Scientist: The target is a fungal single-stranded DNA-binding protein: MSAFLLRRALPVSARAFSTSSRASTFAKITLVGRLGDSPEVVPTSTGSEILRYNVATNSGPRDNQKTNWFRVTSFTPEGPQRDFIAGLEKGTLVYVEGSAEMNQYTDSEGKPRTALSIVQQRLDVLARKPKE

The starting minibinder is: SHARNVRRAGRLLRKFVKSPEEFQQAAVFLIQNFPQYREPLIELLRQGADPDDLPGAIDNLMKLVGKDPEMVEALIEFAQEKLAEQQ

Modelled complex:
């Protein structure tokens, strides 16, 4: 029994990141835009919860503006910060930083599609929704 | 001169910024174009632009912007463009 317990010595790195500390690649995105709706609490298969929200930005010339929609996922753990994010209202002006991924999926017709996916690393509220 | 440009930027902002929303547009423009200053710019936006003291908000922005001639010049061009759009 002693040898078995000795094998449970302190872990060398209980929180080792999945990547090497050398020469990793990345994609990062920064957004300033308005929330399309309040962030949604989404349960995962493991019983934990994540937040999802859309950020709208406008681009193009003044007389032909286009709205761009960016879906953002937050893994902020349960606590005051997650409650703060989940309580944000539609139209809130936010500054968001996140990692960007291009995720493949198959649509309802069986066709392969690609979507931009953003994992939030930072969110700041810049302003409430504008007065009407 | 840089000092002259700082005064000019301040005058143009006072003409353009008539609401908190226009102050936000100016600050967001600077965040987009000068990301090295994003932290103090975000902080200015968090403090907000009091609708009853827009000149105070503009003064606080100009204290930051006045440190960098490139920001001052960009802000002049931005404000001139926005004022031209209002005509």
């Amino acid at each position: 029994m002693s040898a078995f317990l000795l094998r449970r010595a302190l872990p060398v790195s209980a929180r080792a990141f999945s990547t090497s500390s050398r020469a990793s690649t990345f994609a990062k995105i920064t957004l300033v835009g308005r929330l399309g709706d309040s962030p949604e609490v989404v349960p995962t298969s493991t019983g934990s919860e994540i937040l999802r929200y859309n950020v709208a930005t406008n681009s193009g010339p003044r007389d032909n503006q286009k709205t761009n929609w960016f879906r953002v996922t937050s893994f902020t753990p349960e606590g005051p910060q997650r409650d703060f994010i989940a309580g944000l209202e539609k139209g809130t002006l936010v500054y968001v930083e996140g990692s960007a991924e291009m995720n493949q999926y198959t649509d309802s017709e069986g066709k392969p599609r690609t979507a931009l996916s953003i994992v939030q690393q930072r969110l700041d509220v810049l302003a409430r929704k504008p007065k009407e | 001169s840089h000092a002259r440009n700082v005064r000019r930027a301040g005058r143009l902002l006072r003409k353009f910024v008539k609401s908190p929303e226009e102050f936000q547009q100016a600050a967001v423009f600077l965040i987009q174009n000068f990301p090295q200053y994003r932290e103090p710019l975000i902080e200015l936006l968090r403090q907000g632009a009091d609708p009853d003291d827009l000149p105070g908000a503009i003064d606080n922005l100009m204290k930051l912007v006045g440190k960098d001639p490139e920001m001052v010049e960009a802000l002049i061009e931005f404000a001139q463009e926005k004022l031209a759009e209002q005509q």

How does it sit?

Colleague: Structures and binding outcomes here are all computed from models, not measured. Binder helices 2 and 3 lie across the target's strands. Binder Q24, V28, I31, I42 and L45 cover a patch including target V32, Y95, L126 and A127. Binder R38, E39, R46 and E85 form salt bridges with target E97, R122, D124 and R62, respectively.

Scientist: The first trial is Q24L+R46E. Q24 rests on target A127, and R46 pairs with target D124. Does this weaken or strengthen association?

Colleague: It weakens it greatly in the prediction, leaving no reliable pose. Glutamate could repel D124, though the two substitutions cannot be separated.

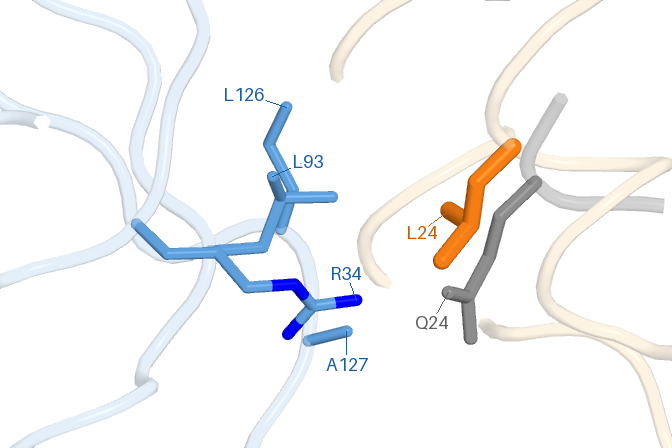
Q24L near target R34, L93, L126 and A127, with the old side chain gray, the new one orange and target residues blue. Here and below, any dashes link polar atoms that lie close in one sampled model; the text counts only contacts that most of the models share.

Scientist: Is R46L, changing only that partner of target D124, an upgrade or a downgrade?

Colleague: A large predicted downgrade, with no dependable placement. Leucine cannot form the salt bridge, which probably helps anchor the binder.

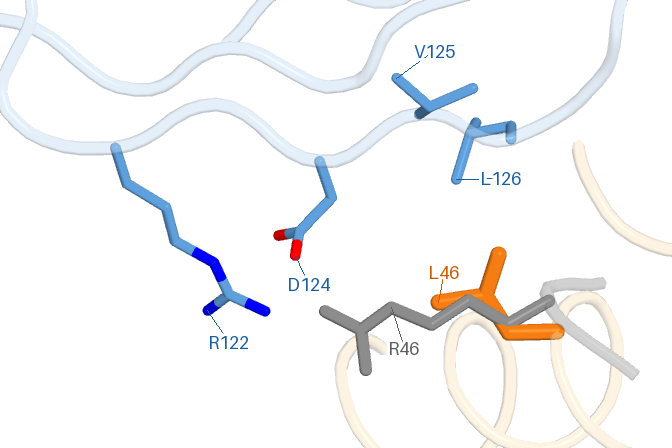
R46L overlaid near target R122, D124, V125 and L126.

Scientist: I42 contacts target Y95, D124 and L126, while E85 pairs with target R62. What is expected of I42A+E85V?

Colleague: Probably much diminished binding, and the pose becomes uncertain. Lost nonpolar bulk, lost charge or both could be responsible.

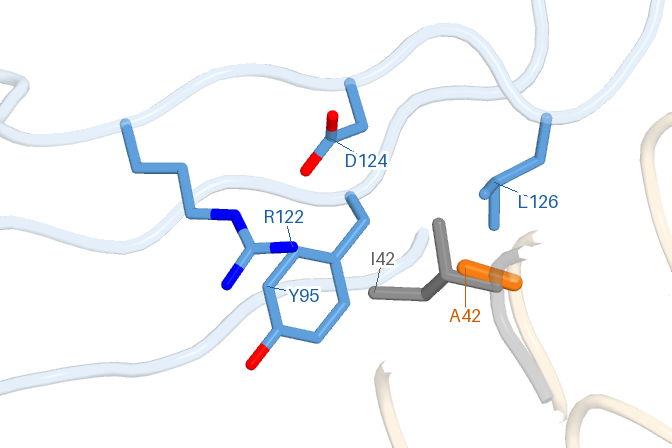
I42A overlaid near target Y95, R122, D124 and L126.

Scientist: E21 grazes target P130, and L45 sits against target L126. Does E21S+L45F weaken or strengthen association?

Colleague: It is predicted to weaken it, with no clear pose. The rigid ring may fit poorly, but serine could contribute too.

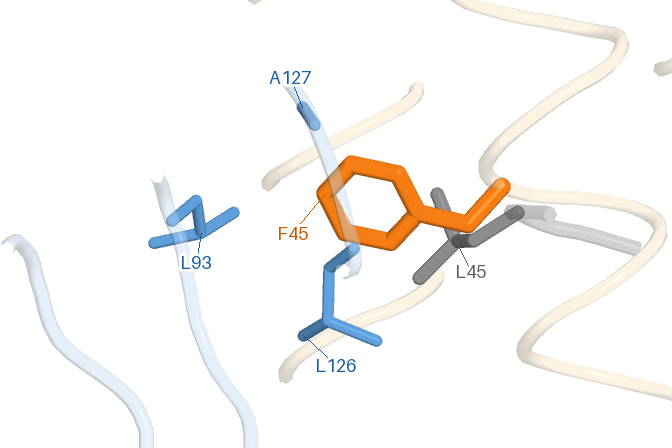
L45F near target L93, L126 and A127.

Scientist: Is L45N, at that same contact with target L126, an upgrade or a downgrade?

Colleague: A steep computed downgrade, without a trustworthy pose. A polar amide is probably a poor partner for this greasy surface.

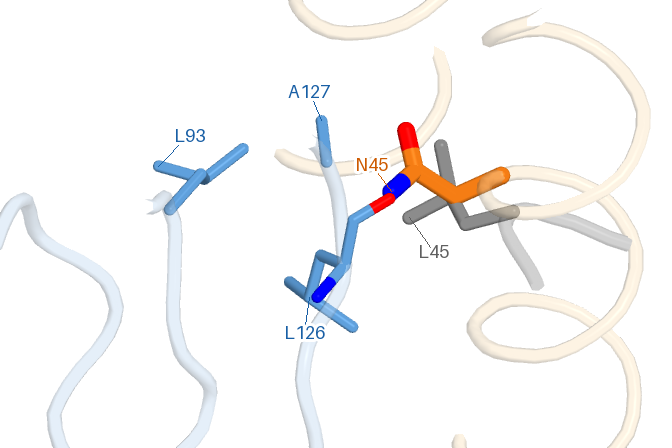
L45N overlaid near target L93, L126 and A127.

Scientist: I58, in helix 4, has no lasting target contact. What is expected of I58M?

Colleague: Probably much improved binding, making it the best design so far. Methionine has no lasting contact either, but the binder shifts. S19 gains a hydrogen bond to target R62, Q24 moves from target A127 to V32, and V28 leaves V32. R38 comes off target Y95 and approaches K28. Repacking within the binder might explain this; direct contacts do not.

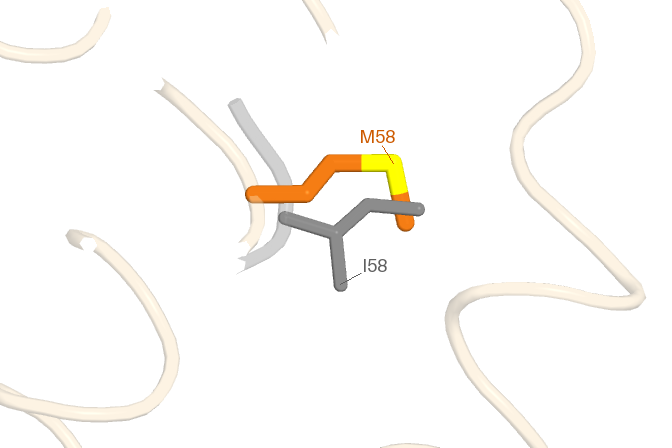
I58M, with no target residue close enough to draw.

Scientist: Building on I58M, E22 pairs with target R62 and E39 with target R122. Does E22M+E39Y weaken or strengthen association?

Colleague: It sharply weakens predicted association, and no convincing pose emerges. Both arginines lose an acidic partner, and either loss might matter.

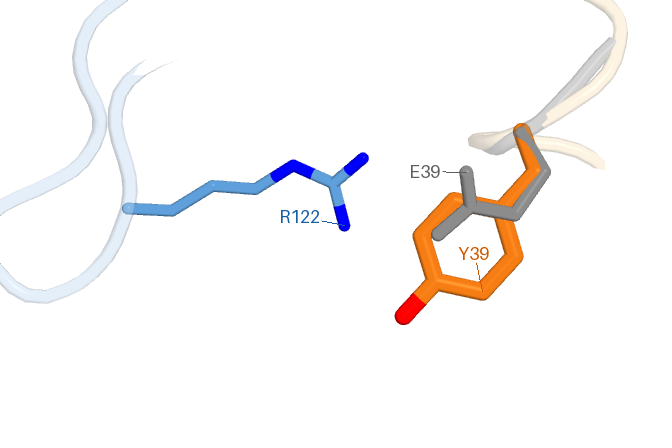
E39Y overlaid near target R122.

Scientist: Q32 just brushes target T30. Is Q32Y an upgrade or a downgrade?

Colleague: A predicted downgrade. Tyrosine finds no steady partner, so a large ring seems ill suited here, although losing such a faint contact explains little.

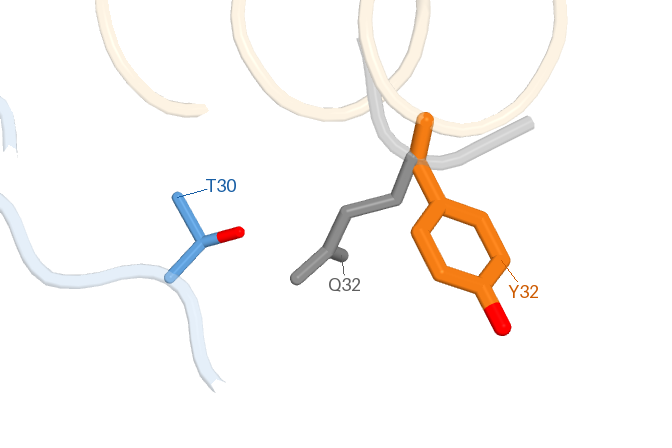
Q32Y near target T30.

Scientist: S19, in a loop, hydrogen-bonds to target R62. What is expected of S19M?

Colleague: Probably far poorer binding, with the placement unresolved. Methionine lacks the hydroxyl, and its extra bulk may also disturb the loop.

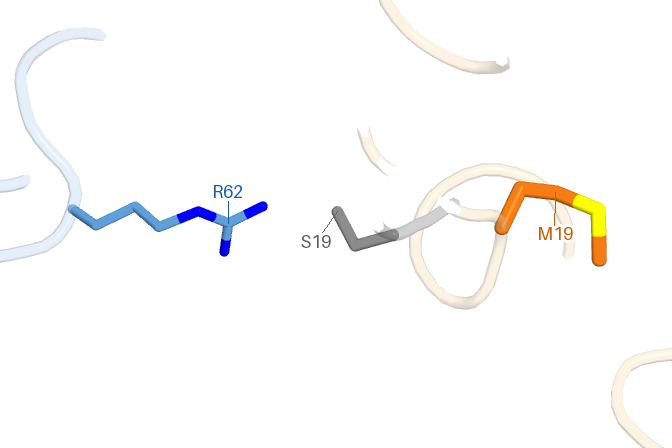
S19M overlaid near target R62.

Scientist: R46 now pairs with target D124, hydrogen-bonds to the V125 backbone and lies against L126. A49 skims target L93 and A127. Does R46S+A49V weaken or strengthen association?

Colleague: It weakens it greatly in the model. Serine only grazes V125 and L126, valine makes no steady contact, and the binder slips toward its starting arrangement. Losing arginine's charge and reach is a plausible cause, though valine may share the blame.

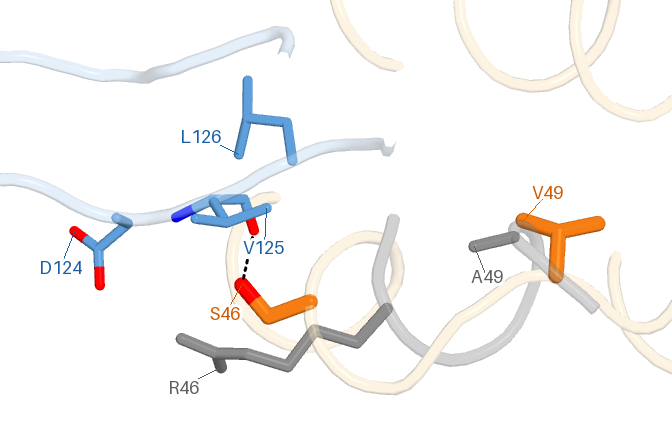
R46S+A49V near target D124, V125 and L126.

Scientist: Is R46Q, replacing the arginine behind those three contacts, an upgrade or a downgrade?

Colleague: A large predicted downgrade. The pose shifts, yet glutamine keeps the V125 hydrogen bond and the L126 contact. The D124 salt bridge is gone, which suggests that the charge is crucial.

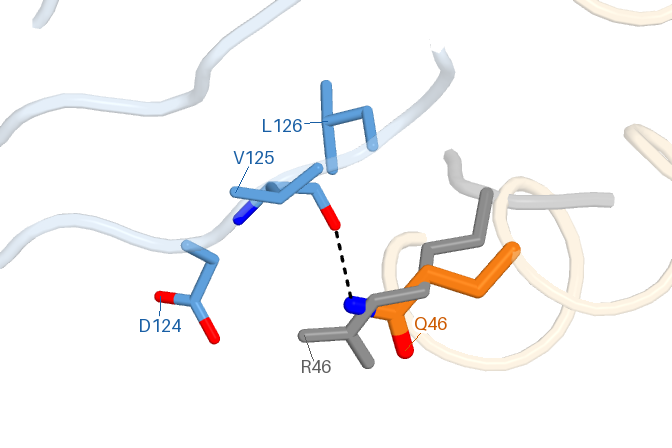
R46Q near target D124, V125 and L126.

Scientist: L45 now nestles against target Y95 and L126. What is expected of L45Y?

Colleague: Probably much diminished binding, with no settled pose. As with phenylalanine, an aromatic ring may fit badly where leucine sits.

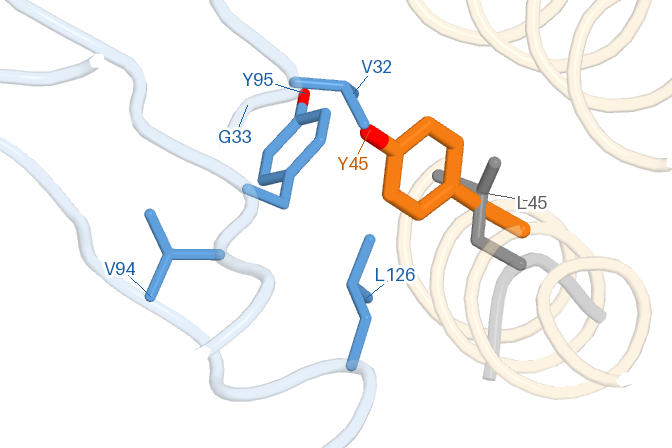
L45Y overlaid near target V32, G33, V94, Y95 and L126.

Scientist: Does E39R, at the salt bridge with target R122, weaken or strengthen association?

Colleague: It is predicted to weaken it considerably. The new arginine holds no steady contact, and binder S19 loses its bond to target R62. Attraction to R122 has presumably become repulsion.

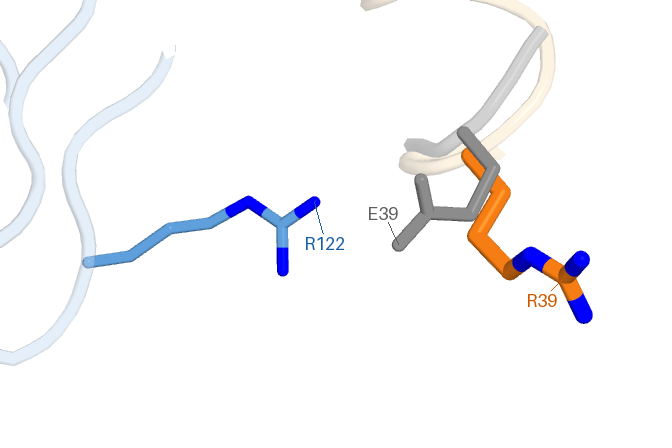
E39R near target R122.

Scientist: R38 pairs with target E97, leans on R122 and lies near positive K28. Is R38Y an upgrade or a downgrade?

Colleague: A computed downgrade. Tyrosine contacts target Y95 and R122 and hydrogen-bonds to D124. That apparently fails to repay the loss of the E97 salt bridge and of binder E39's bridge to R122.

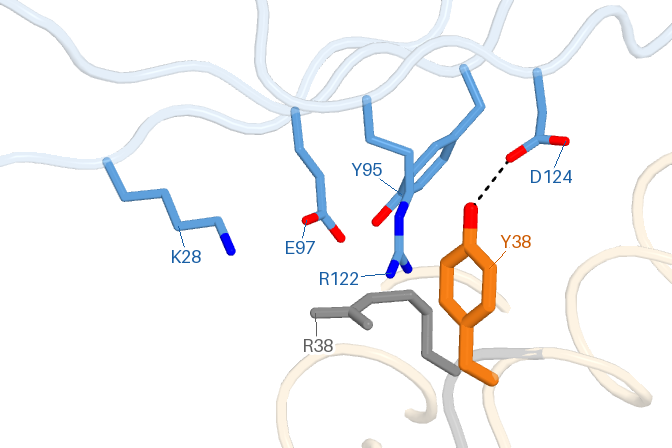
R38Y near target K28, Y95, E97, R122 and D124.

Scientist: I42 touches target Y95 and D124, and L45 touches Y95 and L126. What is expected of I42R+L45P?

Colleague: Probably diminished binding. In a shifted pose, R42 contacts Y95 and pairs with target E97, but presses against positive R122. P45 keeps leucine's partners and adds target V32. Charge repulsion or proline straining the helix could outweigh the new contacts.

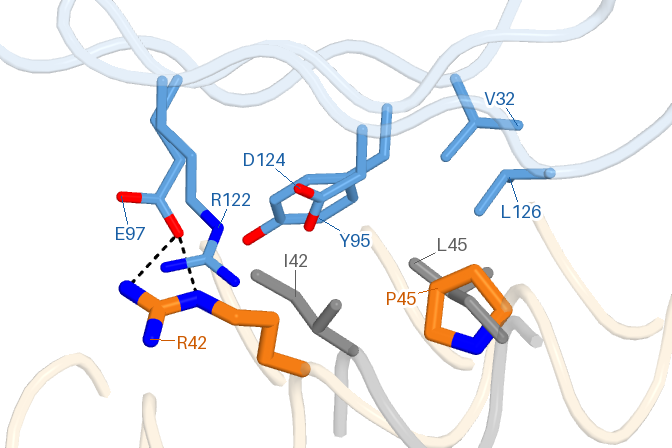
I42R+L45P near target V32, Y95, E97, R122, D124 and L126.

Scientist: E22 pairs with target R62, and Q32 lightly touches target T30. Does E22D+Q32E weaken or strengthen association?

Colleague: It strengthens predicted association, so both substitutions join I58M in the best design so far. D22 keeps the salt bridge, and E32 hydrogen-bonds to T30. That bond may help, but neither substitution is tested alone. Binder S19 loses its bond to R62, which therefore seems dispensable here.

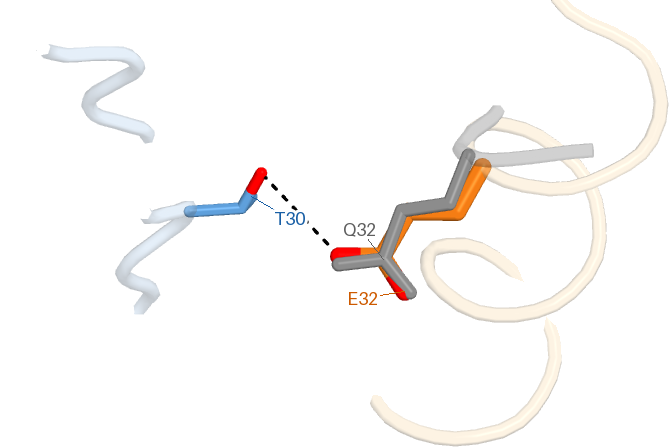
Q32E near target T30.

Scientist: In that design, R38 still pairs with target E97, near K28 and R122. Is R38L an upgrade or a downgrade?

Colleague: A large predicted downgrade. Leucine retains only the R122 contact. As with tyrosine, the E97 salt bridge seems worth more than relief from nearby positive charges.

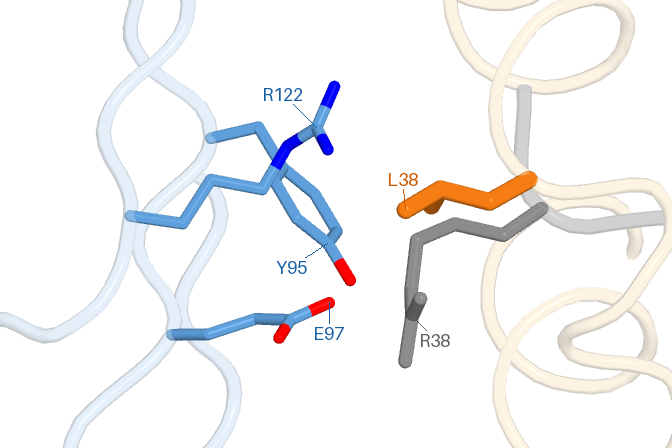
R38L near target Y95, E97 and R122.

Scientist: R46 still engages target D124, V125 and L126. What is expected of R46S alone?

Colleague: Probably much diminished binding, with no credible pose. Serine is short and uncharged, so it likely cannot replace this anchor.

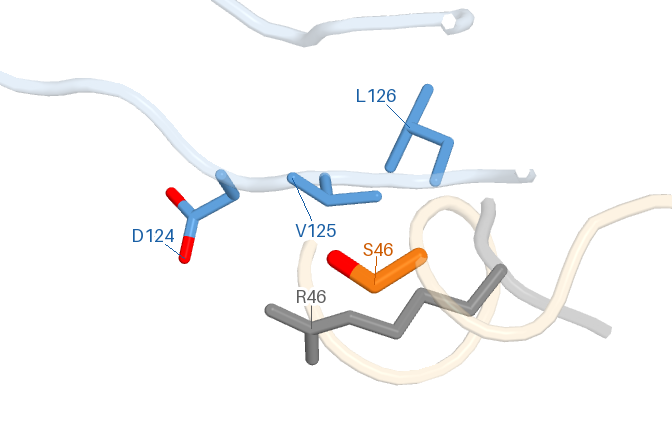
R46S overlaid near target D124, V125 and L126.

Scientist: Which design is best overall?

Colleague: The one carrying E22D+Q32E+I58M, with a confidently modelled interface and far better predicted binding than the start: SHARNVRRAGRLLRKFVKSPEDFQQAAVFLIENFPQYREPLIELLRQGADPDDLPGAMDNLMKLVGKDPEMVEALIEFAQEKLAEQQ

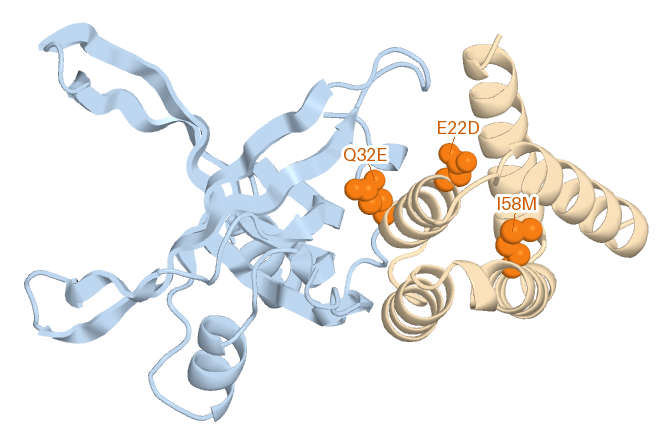
The final complex, with the target pale blue, the binder pale orange and the substituted side chains as orange spheres.

Scientist: So what does this target want from a binder?

Colleague: The predictions favor a nonpolar center ringed by matched charges. Binder I31, I42 and L45 cover target Y95, with L45 also meeting L126, while Q24 and V28 rest on target V32 and T30. Around them, the binder does best with arginine at 46 for target D124, arginine at 38 for E97, and glutamate at 39 for R122. Acids at binder 22 and 32, facing target R62 and T30, are favored as a pair, and methionine at 58 seems to help indirectly.

The predictions disfavor removing or reversing the charges at 38, 39 and 46, tyrosine at 32, methionine at 19, and polar or aromatic replacements for L45.